User: The target is a bacterial STAS/SEC14 domain-containing protein, possibly a single domain of it, and the binder is an 88-residue minibinder.

Target sequence: MSSVKPEFIDHNNKKIFYLNFSNMEKDIIPAFMEEAKQILSSNPPTSVLFLANVNKMSFDKVIVKNFVGFFKFTKTYTKRTAVIGLDTIKKMLYEAVLVLSGRGNENIRVFDGPNAEAKAKDWLTI

Starting binder: DDRDHRDKKIKVIIRLIKFLIELAKEHPKKPEKLMKKAKKAEKRLKDKKNEVSEEELEEILLELIDELLRVFEKIEDKDEDDEDDDED

The two are predicted to dock like this:
């Protein structure tokens, strides 16, 4: 099976929970989120370093609602979150998700540009 | 407390609505339906913000997001190349 899955990766002797939504079709996103929730359930609160890649991810109204719920769920586990792959429209959607989920941006950062993933991983593992 | 969270949410929603209006102005097709809905929502929130429930705020934003995504799909259709007929 060659499907993308949520997984912990190693960086600077720390584990990053990598949520690779890039190029993901709308039909797959809910199952990917449910798998991520199952993995997270065994982690202490405020312990997880998240890297979310949303480059070229598909969106619709239902998926936005799914992200609102996902952001609510993951808040409990979050130490820091880095988001990469936001274009102009996705940045607006991202802000809407933050508002609707009741999350501020206090431990979330957006990284842009060709080195965004590397910068994100370095910031997450300070 | 709760009033601060609600006021912050309304402020962000109004800012997002203004952003939607600017996107619509810049769009080649000038999506008039999105413009009208966004301006109506902005006026309602400015005029009657204390009368809008949390559920109504969420529905307003979700409806505007739905319209934006419909415009976004048309933008992607417009970017399709003209040299290849293959559909995968």
């Amino acid at each position: 099976m060659s499907s993308v899955k949520p997984e912990f990766i190693d960086h600077n002797n720390k584990k990053i929970f990598y949520l690779n939504f890039s190029n993901m079709e709308k039909d797959i996103i809910p199952a990917f989120m449910e798998e991520a929730k199952q993995i997270l359930s065994s982690n202490p609160p405020t312990s997880v370093l998240f890297l979310a890649n949303v480059n070229k991810m598909s969106f619709d109204k239902v998926i936005v609602k799914n992200f609102v719920g996902f952001f609510k769920f993951t808040k409990t586990y979050t130490k820091r979150t880095a988001v990469i792959g936001l274009d102009t429209i996705k940045k607006m959607l991202y802000e809407a998700v933050l508002v609707l989920s009741g999350r501020g941006n206090e431990n979330i950062r957006v990284f842009d540009g060709p080195n965004a993933e590397a910068k994100a991983k370095d910031w997450l593992t300070i | 407390d709760d009033r601060d969270h609600r006021d912050k949410k309304i402020k962000v929603i109004i800012r997002l609505i203004k952003f939607l209006i600017e996107l619509a102005k810049e769009h080649p097709k000038k999506p008039e339906k999105l413009m009208k809905k966004a301006k109506k929502a902005e006026k309602r929130l400015k005029d009657k913000k204390n009368e809008v429930s949390e559920e109504e705020l969420e529905e307003i934003l979700l409806e505007l997001i739905d319209e934006l995504l419909r415009v976004f799909e048309k933008i992607e259709d417009k970017d399709e190349d003209d040299e290849d007929d293959d559909e995968d």

What does the site look like?

Model: It is a largely hydrophobic, helical patch that includes target V64, I89, M92, L93, A96, V99 and L100, along with the charged K61, K65 and E95 and the loop residues F59 and D60. The binder covers it with helices 1 and 3. All structures and binding effects here come from computation, not measurement.

User: Binder R15, on helix 1, forms a salt bridge with target E95. Is R15Y likely to be harmful to binding?

Model: Yes, likely harmful. Y15 makes no steady contact with the target. A neutral ring cannot replace the charge pairing, which probably explains the drop. The starting design remains the parent sequence.

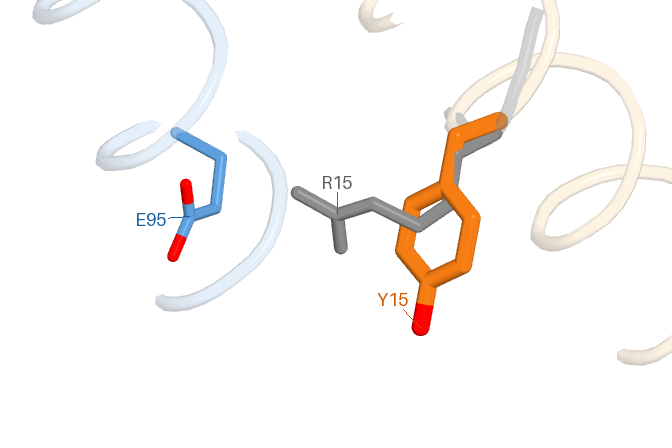
R15Y beside target E95, with the old side chain in gray, the new one in orange and the target in blue. Only one of the repeated predictions is pictured each time, with dashes for its possible hydrogen bonds; the text goes by what most predictions agree on, which may be fewer bonds.

User: Binder L61, on helix 3, rests against target A96 and L100. Can I order L61G without worrying about losing binding?

Model: No, predicted binding drops. G61 only grazes L100, and although binder E58 gains a salt bridge to target K72, it leaves L100. Glycine probably both empties a hydrophobic spot and loosens the helix.

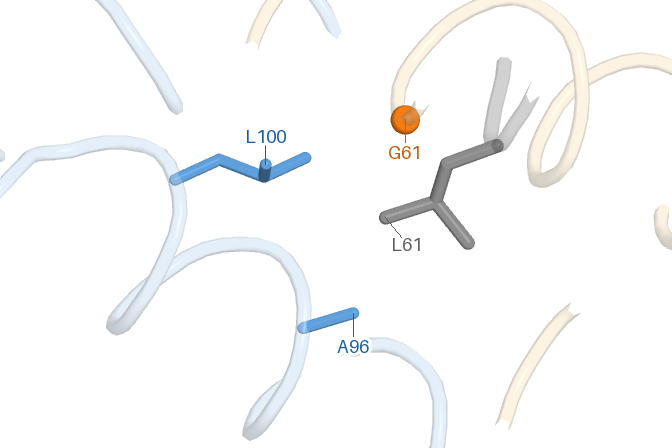
L61G with target A96 and L100.

User: I'm thinking about F19M, where the helix 1 phenylalanine lies on target T88 and M92. Worth it?

Model: Not for binding; no change is expected, so F19 stays. M19 keeps M92 and gives up T88, suggesting that neither the ring nor its T88 contact is essential.

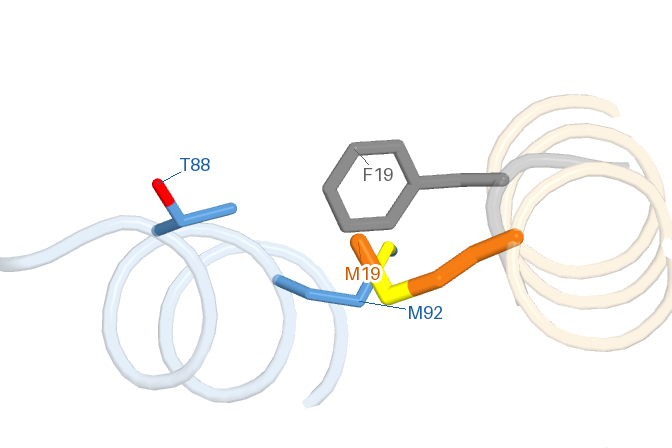
F19M with target T88 and M92.

User: Binder I13 has no steady target contact, F19 touches T88 and M92, and L69 sits against F59, D60 and L93. If we introduced I13L/F19L/L69K, should we expect the binder to improve?

Model: No, expect a large decline. The complex cannot be modelled with confidence, so there are no new contacts to read. Putting lysine against target F59 and L93 is a plausible cause, but the three edits cannot be separated.

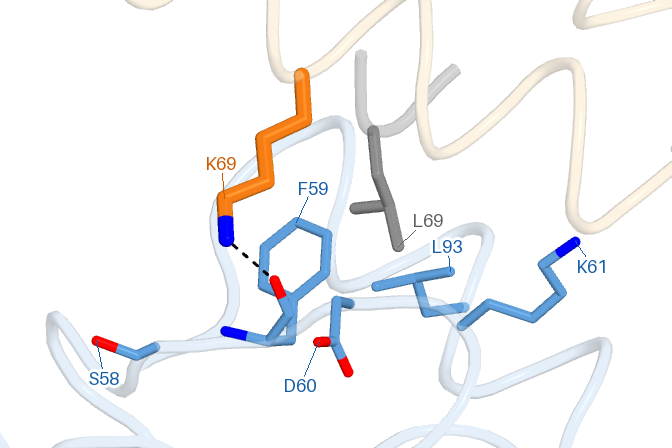
L69K with target S58, F59, D60, K61 and L93.

User: Take binder I13 alone, a helix 1 residue with no steady hold on the target. Is the I13Q variant a stronger binder than the parent sequence?

Model: No, it is predicted to be far weaker, with no reliable placement on the target. The starting contacts don't explain this. Isoleucine may support the binder's own fold or the edge of the interface in a way polar glutamine cannot.

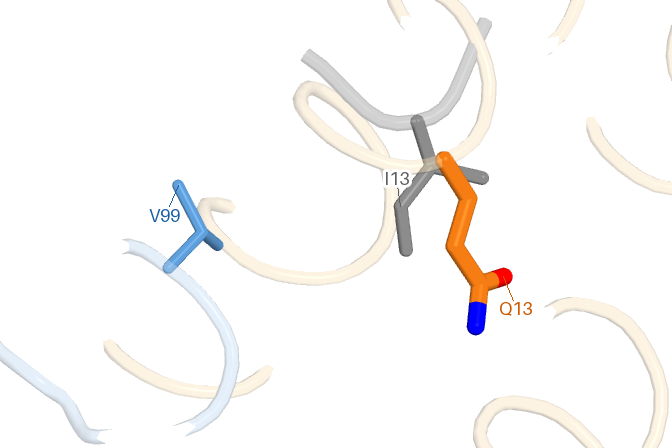
I13Q with target V99.

User: Binder K18, also on helix 1, makes no lasting target contact. Identify the impact of K18R on binding strength.

Model: Predicted binding strength increases, and K18R joins the parent sequence. R18 doesn't engage the target either, but binder I13 now meets target V99, and binder L62 adds target K61 and V64. The benefit seems indirect, perhaps a small change in how the helices settle.

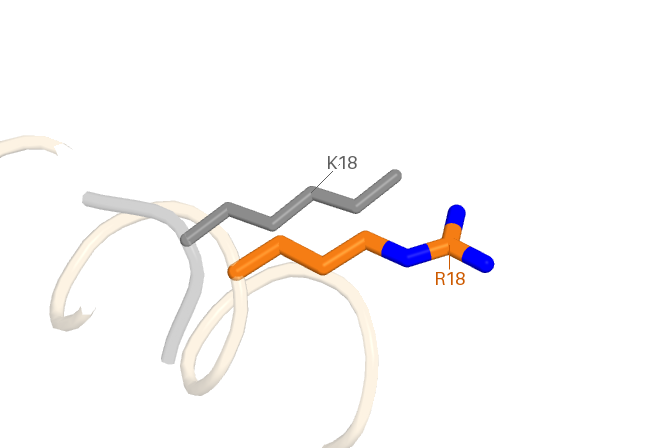
K18R, with no target residue near enough to be drawn.

User: Binder E58, on helix 3, leans on target L100. Is E58D likely to be harmful to binding?

Model: No, likely neutral, and it is not carried forward. The shorter D58 keeps the charge and still reaches L100. Contacts gained and lost elsewhere, mostly around target E95, A96 and V99, appear to balance.

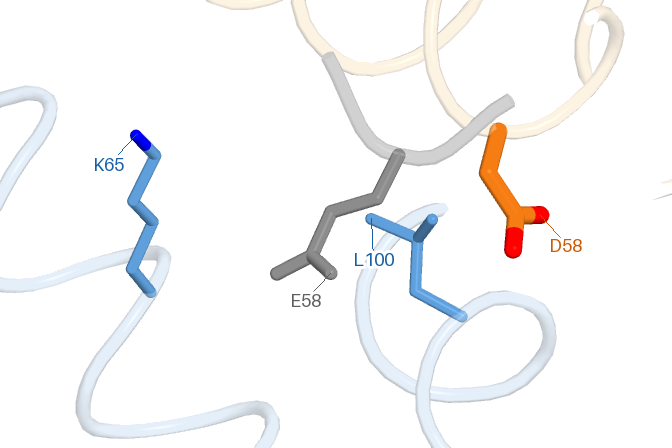
E58D with target K65 and L100.

User: Binder D66, on helix 3, lies against target K61. Can I order D66E without worrying about losing binding?

Model: No, binding likely drops. E66 still touches K61, but on helix 1, I13 loses target V99, L16 loses E95 and L20 loses M92. The longer side chain may nudge the binder out of position, despite carrying the same charge.

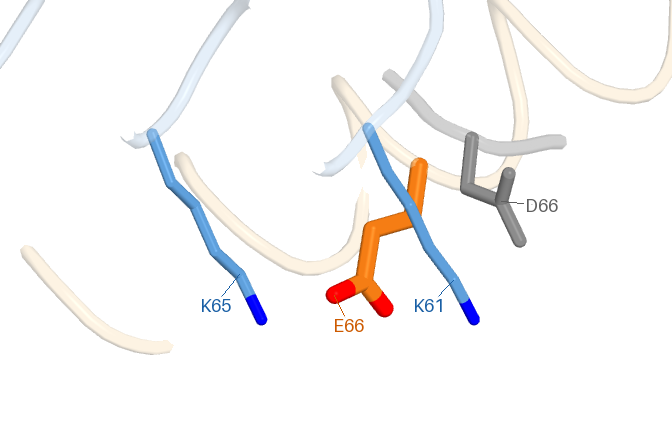
D66E with target K61 and K65.

User: In the parent sequence, I13 touches target V99, F19 touches M92, and L62 sits among K61, V64, K65 and L100. I'm thinking about I13M/F19V/L62Y. Worth it?

Model: Probably not; binding is predicted to fall. M13 only brushes V99, V19 keeps M92, and Y62 loses V64. The salt bridge from binder E63 to target K61 also goes. Poorer fit on either helix could be responsible, and no single edit can be blamed.

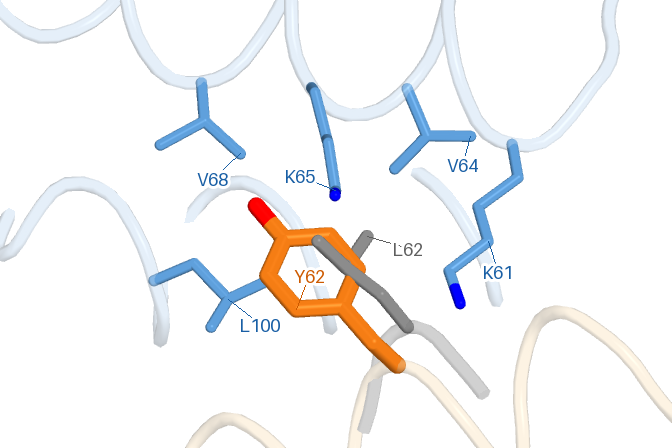
L62Y with target K61, V64, K65, V68 and L100.

User: If we introduced only L62S, replacing that leucine among target K61, V64, K65 and L100, should we expect the binder to improve?

Model: No, expect a decline. S62 has no steady target contact, and several helix 1 contacts slip. Serine is probably too small and polar to cover V64, L100 and the hydrocarbon stems of the lysines.

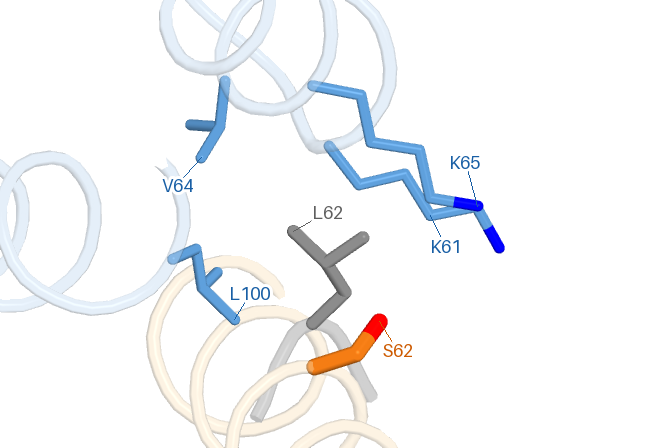
L62S with target K61, V64, K65 and L100.

User: On helix 3, L57 skims target L100, L62 contacts K61, V64, K65 and L100, and L69 meets F59 and D60. Is the L57Y/L62A/L69E variant a stronger binder than the parent sequence?

Model: No, it is predicted to be much weaker, and no trustworthy binding arrangement emerges. Alanine removes bulk at 62, while glutamate at 69 would bring a negative charge near target D60. Either could hurt, though their shares and that of L57Y are unknown.

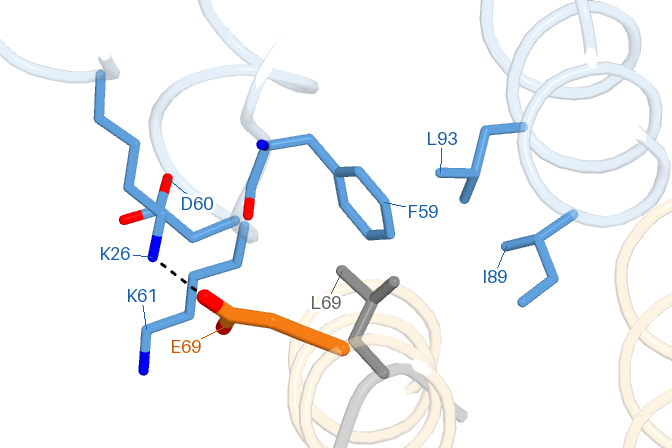
L69E with target K26, F59, D60, K61, I89 and L93.

User: Binder F72, late in helix 3, covers target I89. Identify the impact of F72M on binding strength.

Model: Predicted binding strength is essentially unaffected, so F72 stays. M72 touches both I89 and L93, while the binder shifts and trades some helix 1 contacts for others. A flexible hydrophobic side chain seems to serve here as well as a ring.

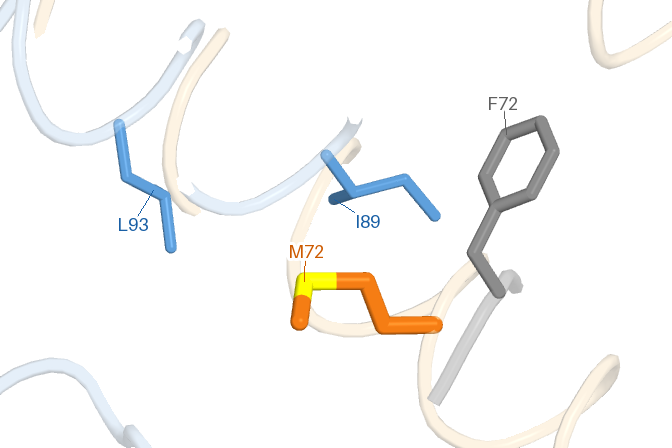
F72M with target I89 and L93.

User: Back to binder F19, which rests on target M92. Is F19L by itself likely to be harmful to binding?

Model: Yes, likely harmful. L19 still touches M92, but neighbouring binder L20 no longer does. Since methionine was tolerated at 19, the trouble may be leucine's branched shape more than the missing ring.

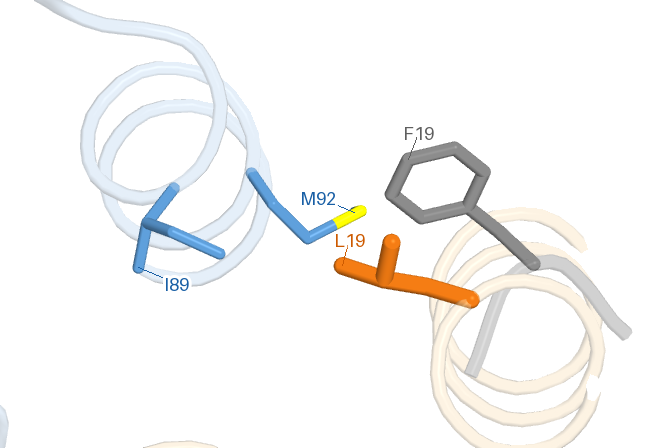
F19L with target I89 and M92, the old binder overlaid on the new pose.

User: Binder V12, on helix 1, touches target V99. Can I order V12Q without worrying about losing binding?

Model: Yes, binding is predicted to improve, and V12Q enters the parent sequence alongside K18R. Q12 keeps V99. Binder L16 moves from target M92 to V99, and binder L23 picks up T88 and M92, although a few other contacts go. Glutamine suits a helix better than valine and can pack with its stem while its amide stays in water, which may let helix 1 seat better.

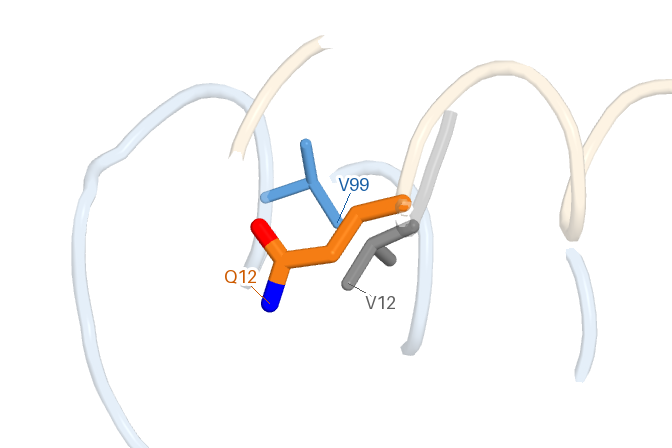
V12Q with target V99.

User: Binder F19 contacts target M92, E59 forms a salt bridge with target K61, and L61 lies on A96 and L100. I'm thinking about F19L/E59A/L61K. Worth it?

Model: Probably not; binding is predicted to fall sharply, and the modelled position is too uncertain to give contacts. F19L was already unfavorable alone. Removing a salt bridge and placing a charge on a hydrophobic patch plausibly add to that.

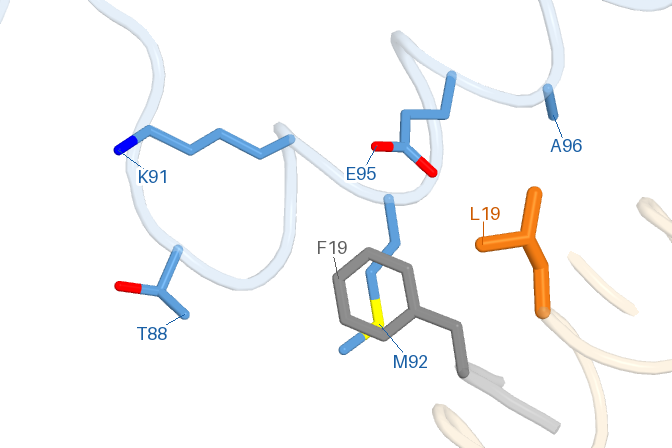
F19L with target T88, K91, M92, E95 and A96.

User: Binder H27 is in a loop and has no steady target contact. If we introduced H27Y, should we expect the binder to improve?

Model: No, expect a large decline. Y27 just grazes target I89, and binder L20 regains M92, neither of which explains the loss. The larger ring might disturb the loop.

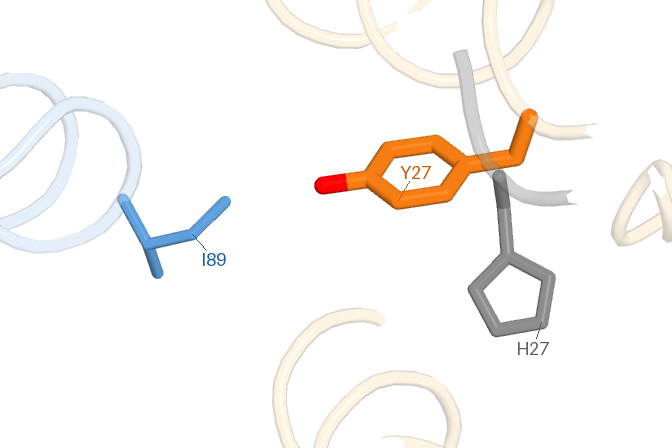
H27Y with target I89.

User: Binder L62 now contacts target K65 and L100. Is the L62W variant a stronger binder than the parent sequence?

Model: No, it is predicted to be weaker. W62 reaches further, adding target K61, V64 and V68, but binder I65 trades M92 and L93 for V64 and A96, and binder L16 loses V99. The bulky ring probably displaces its neighbours. With serine also unfavorable, this spot seems to suit a mid-sized hydrophobic residue.

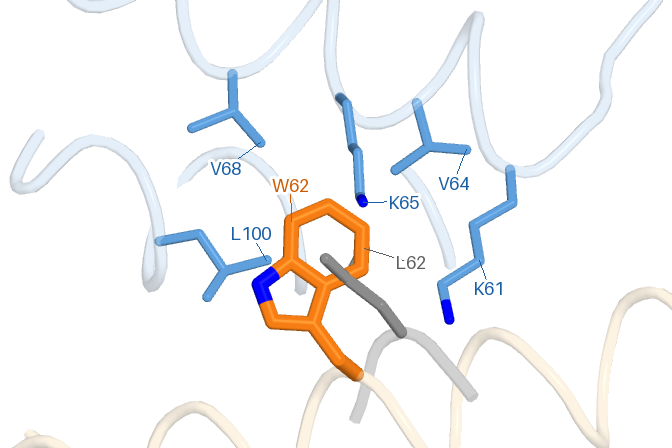
L62W with target K61, V64, K65, V68 and L100.

User: Binder F19 lies on target M92, L20 only just reaches it, and K39, on helix 2, has no steady target contact. Identify the impact of F19K/L20M/K39R on binding strength.

Model: Predicted binding strength increases, and all three edits are kept. K19 forms a salt bridge with target E95, M20 still only grazes M92, and R39 stays off the target. Binder L16 returns to M92 from V99, while L62 loses target L100. The new charge pair is an appealing explanation, but no variant isolates it.

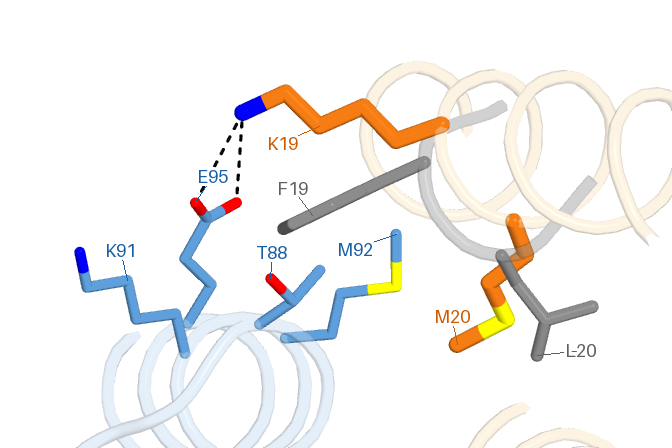
F19K and L20M with target T88, K91, M92 and E95.

User: Which design comes out best overall?

Model: The one carrying V12Q/K18R/F19K/L20M/K39R. It is predicted to bind far better than the start, with a confidently modelled interface.

Final binder: DDRDHRDKKIKQIIRLIRKMIELAKEHPKKPEKLMKKARKAEKRLKDKKNEVSEEELEEILLELIDELLRVFEKIEDKDEDDEDDDED

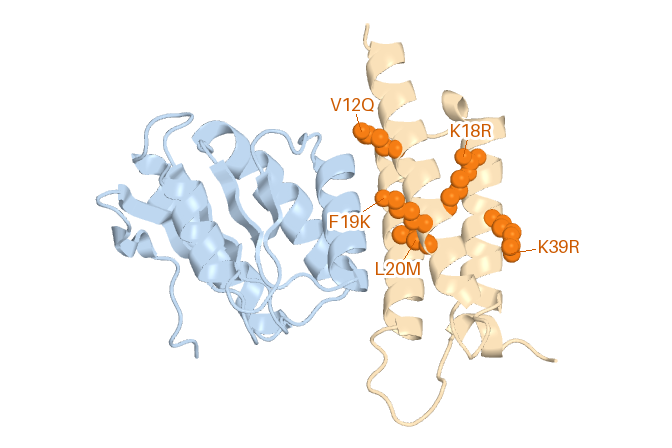
The final complex, with the target in pale blue, the binder in pale orange and side chains that differ from the start as orange spheres.

User: So what does this target want from a binder?

Model: The predictions favor a hydrophobic face on helix 3: binder L61 on target A96 and L100, L62 on V64 and K65, I65 on V64 and L93, L68 on M92, L69 on F59, D60 and L93, and phenylalanine or methionine at 72 on I89. Beside it they favor acidic residues near target K61, with E63 forming a salt bridge and aspartate preferred to glutamate at 66. Either acid serves at 58.

On helix 1, they favor binder Q12 and I13 against target V99, L16 and L23 over M92, and a positive charge facing E95, supplied by R15 at the start and K19 at the end. Arginine at 18 appears to help indirectly.

They disfavor glycine at binder 61, very small or very bulky residues at 62, leucine at 19, glutamine at 13, and tyrosine at 15 or 27. Charges at 61 or 69 also look risky, though these appear only in combined edits. Added contacts alone don't ensure better predicted binding, and positions with little or no target contact can still matter greatly.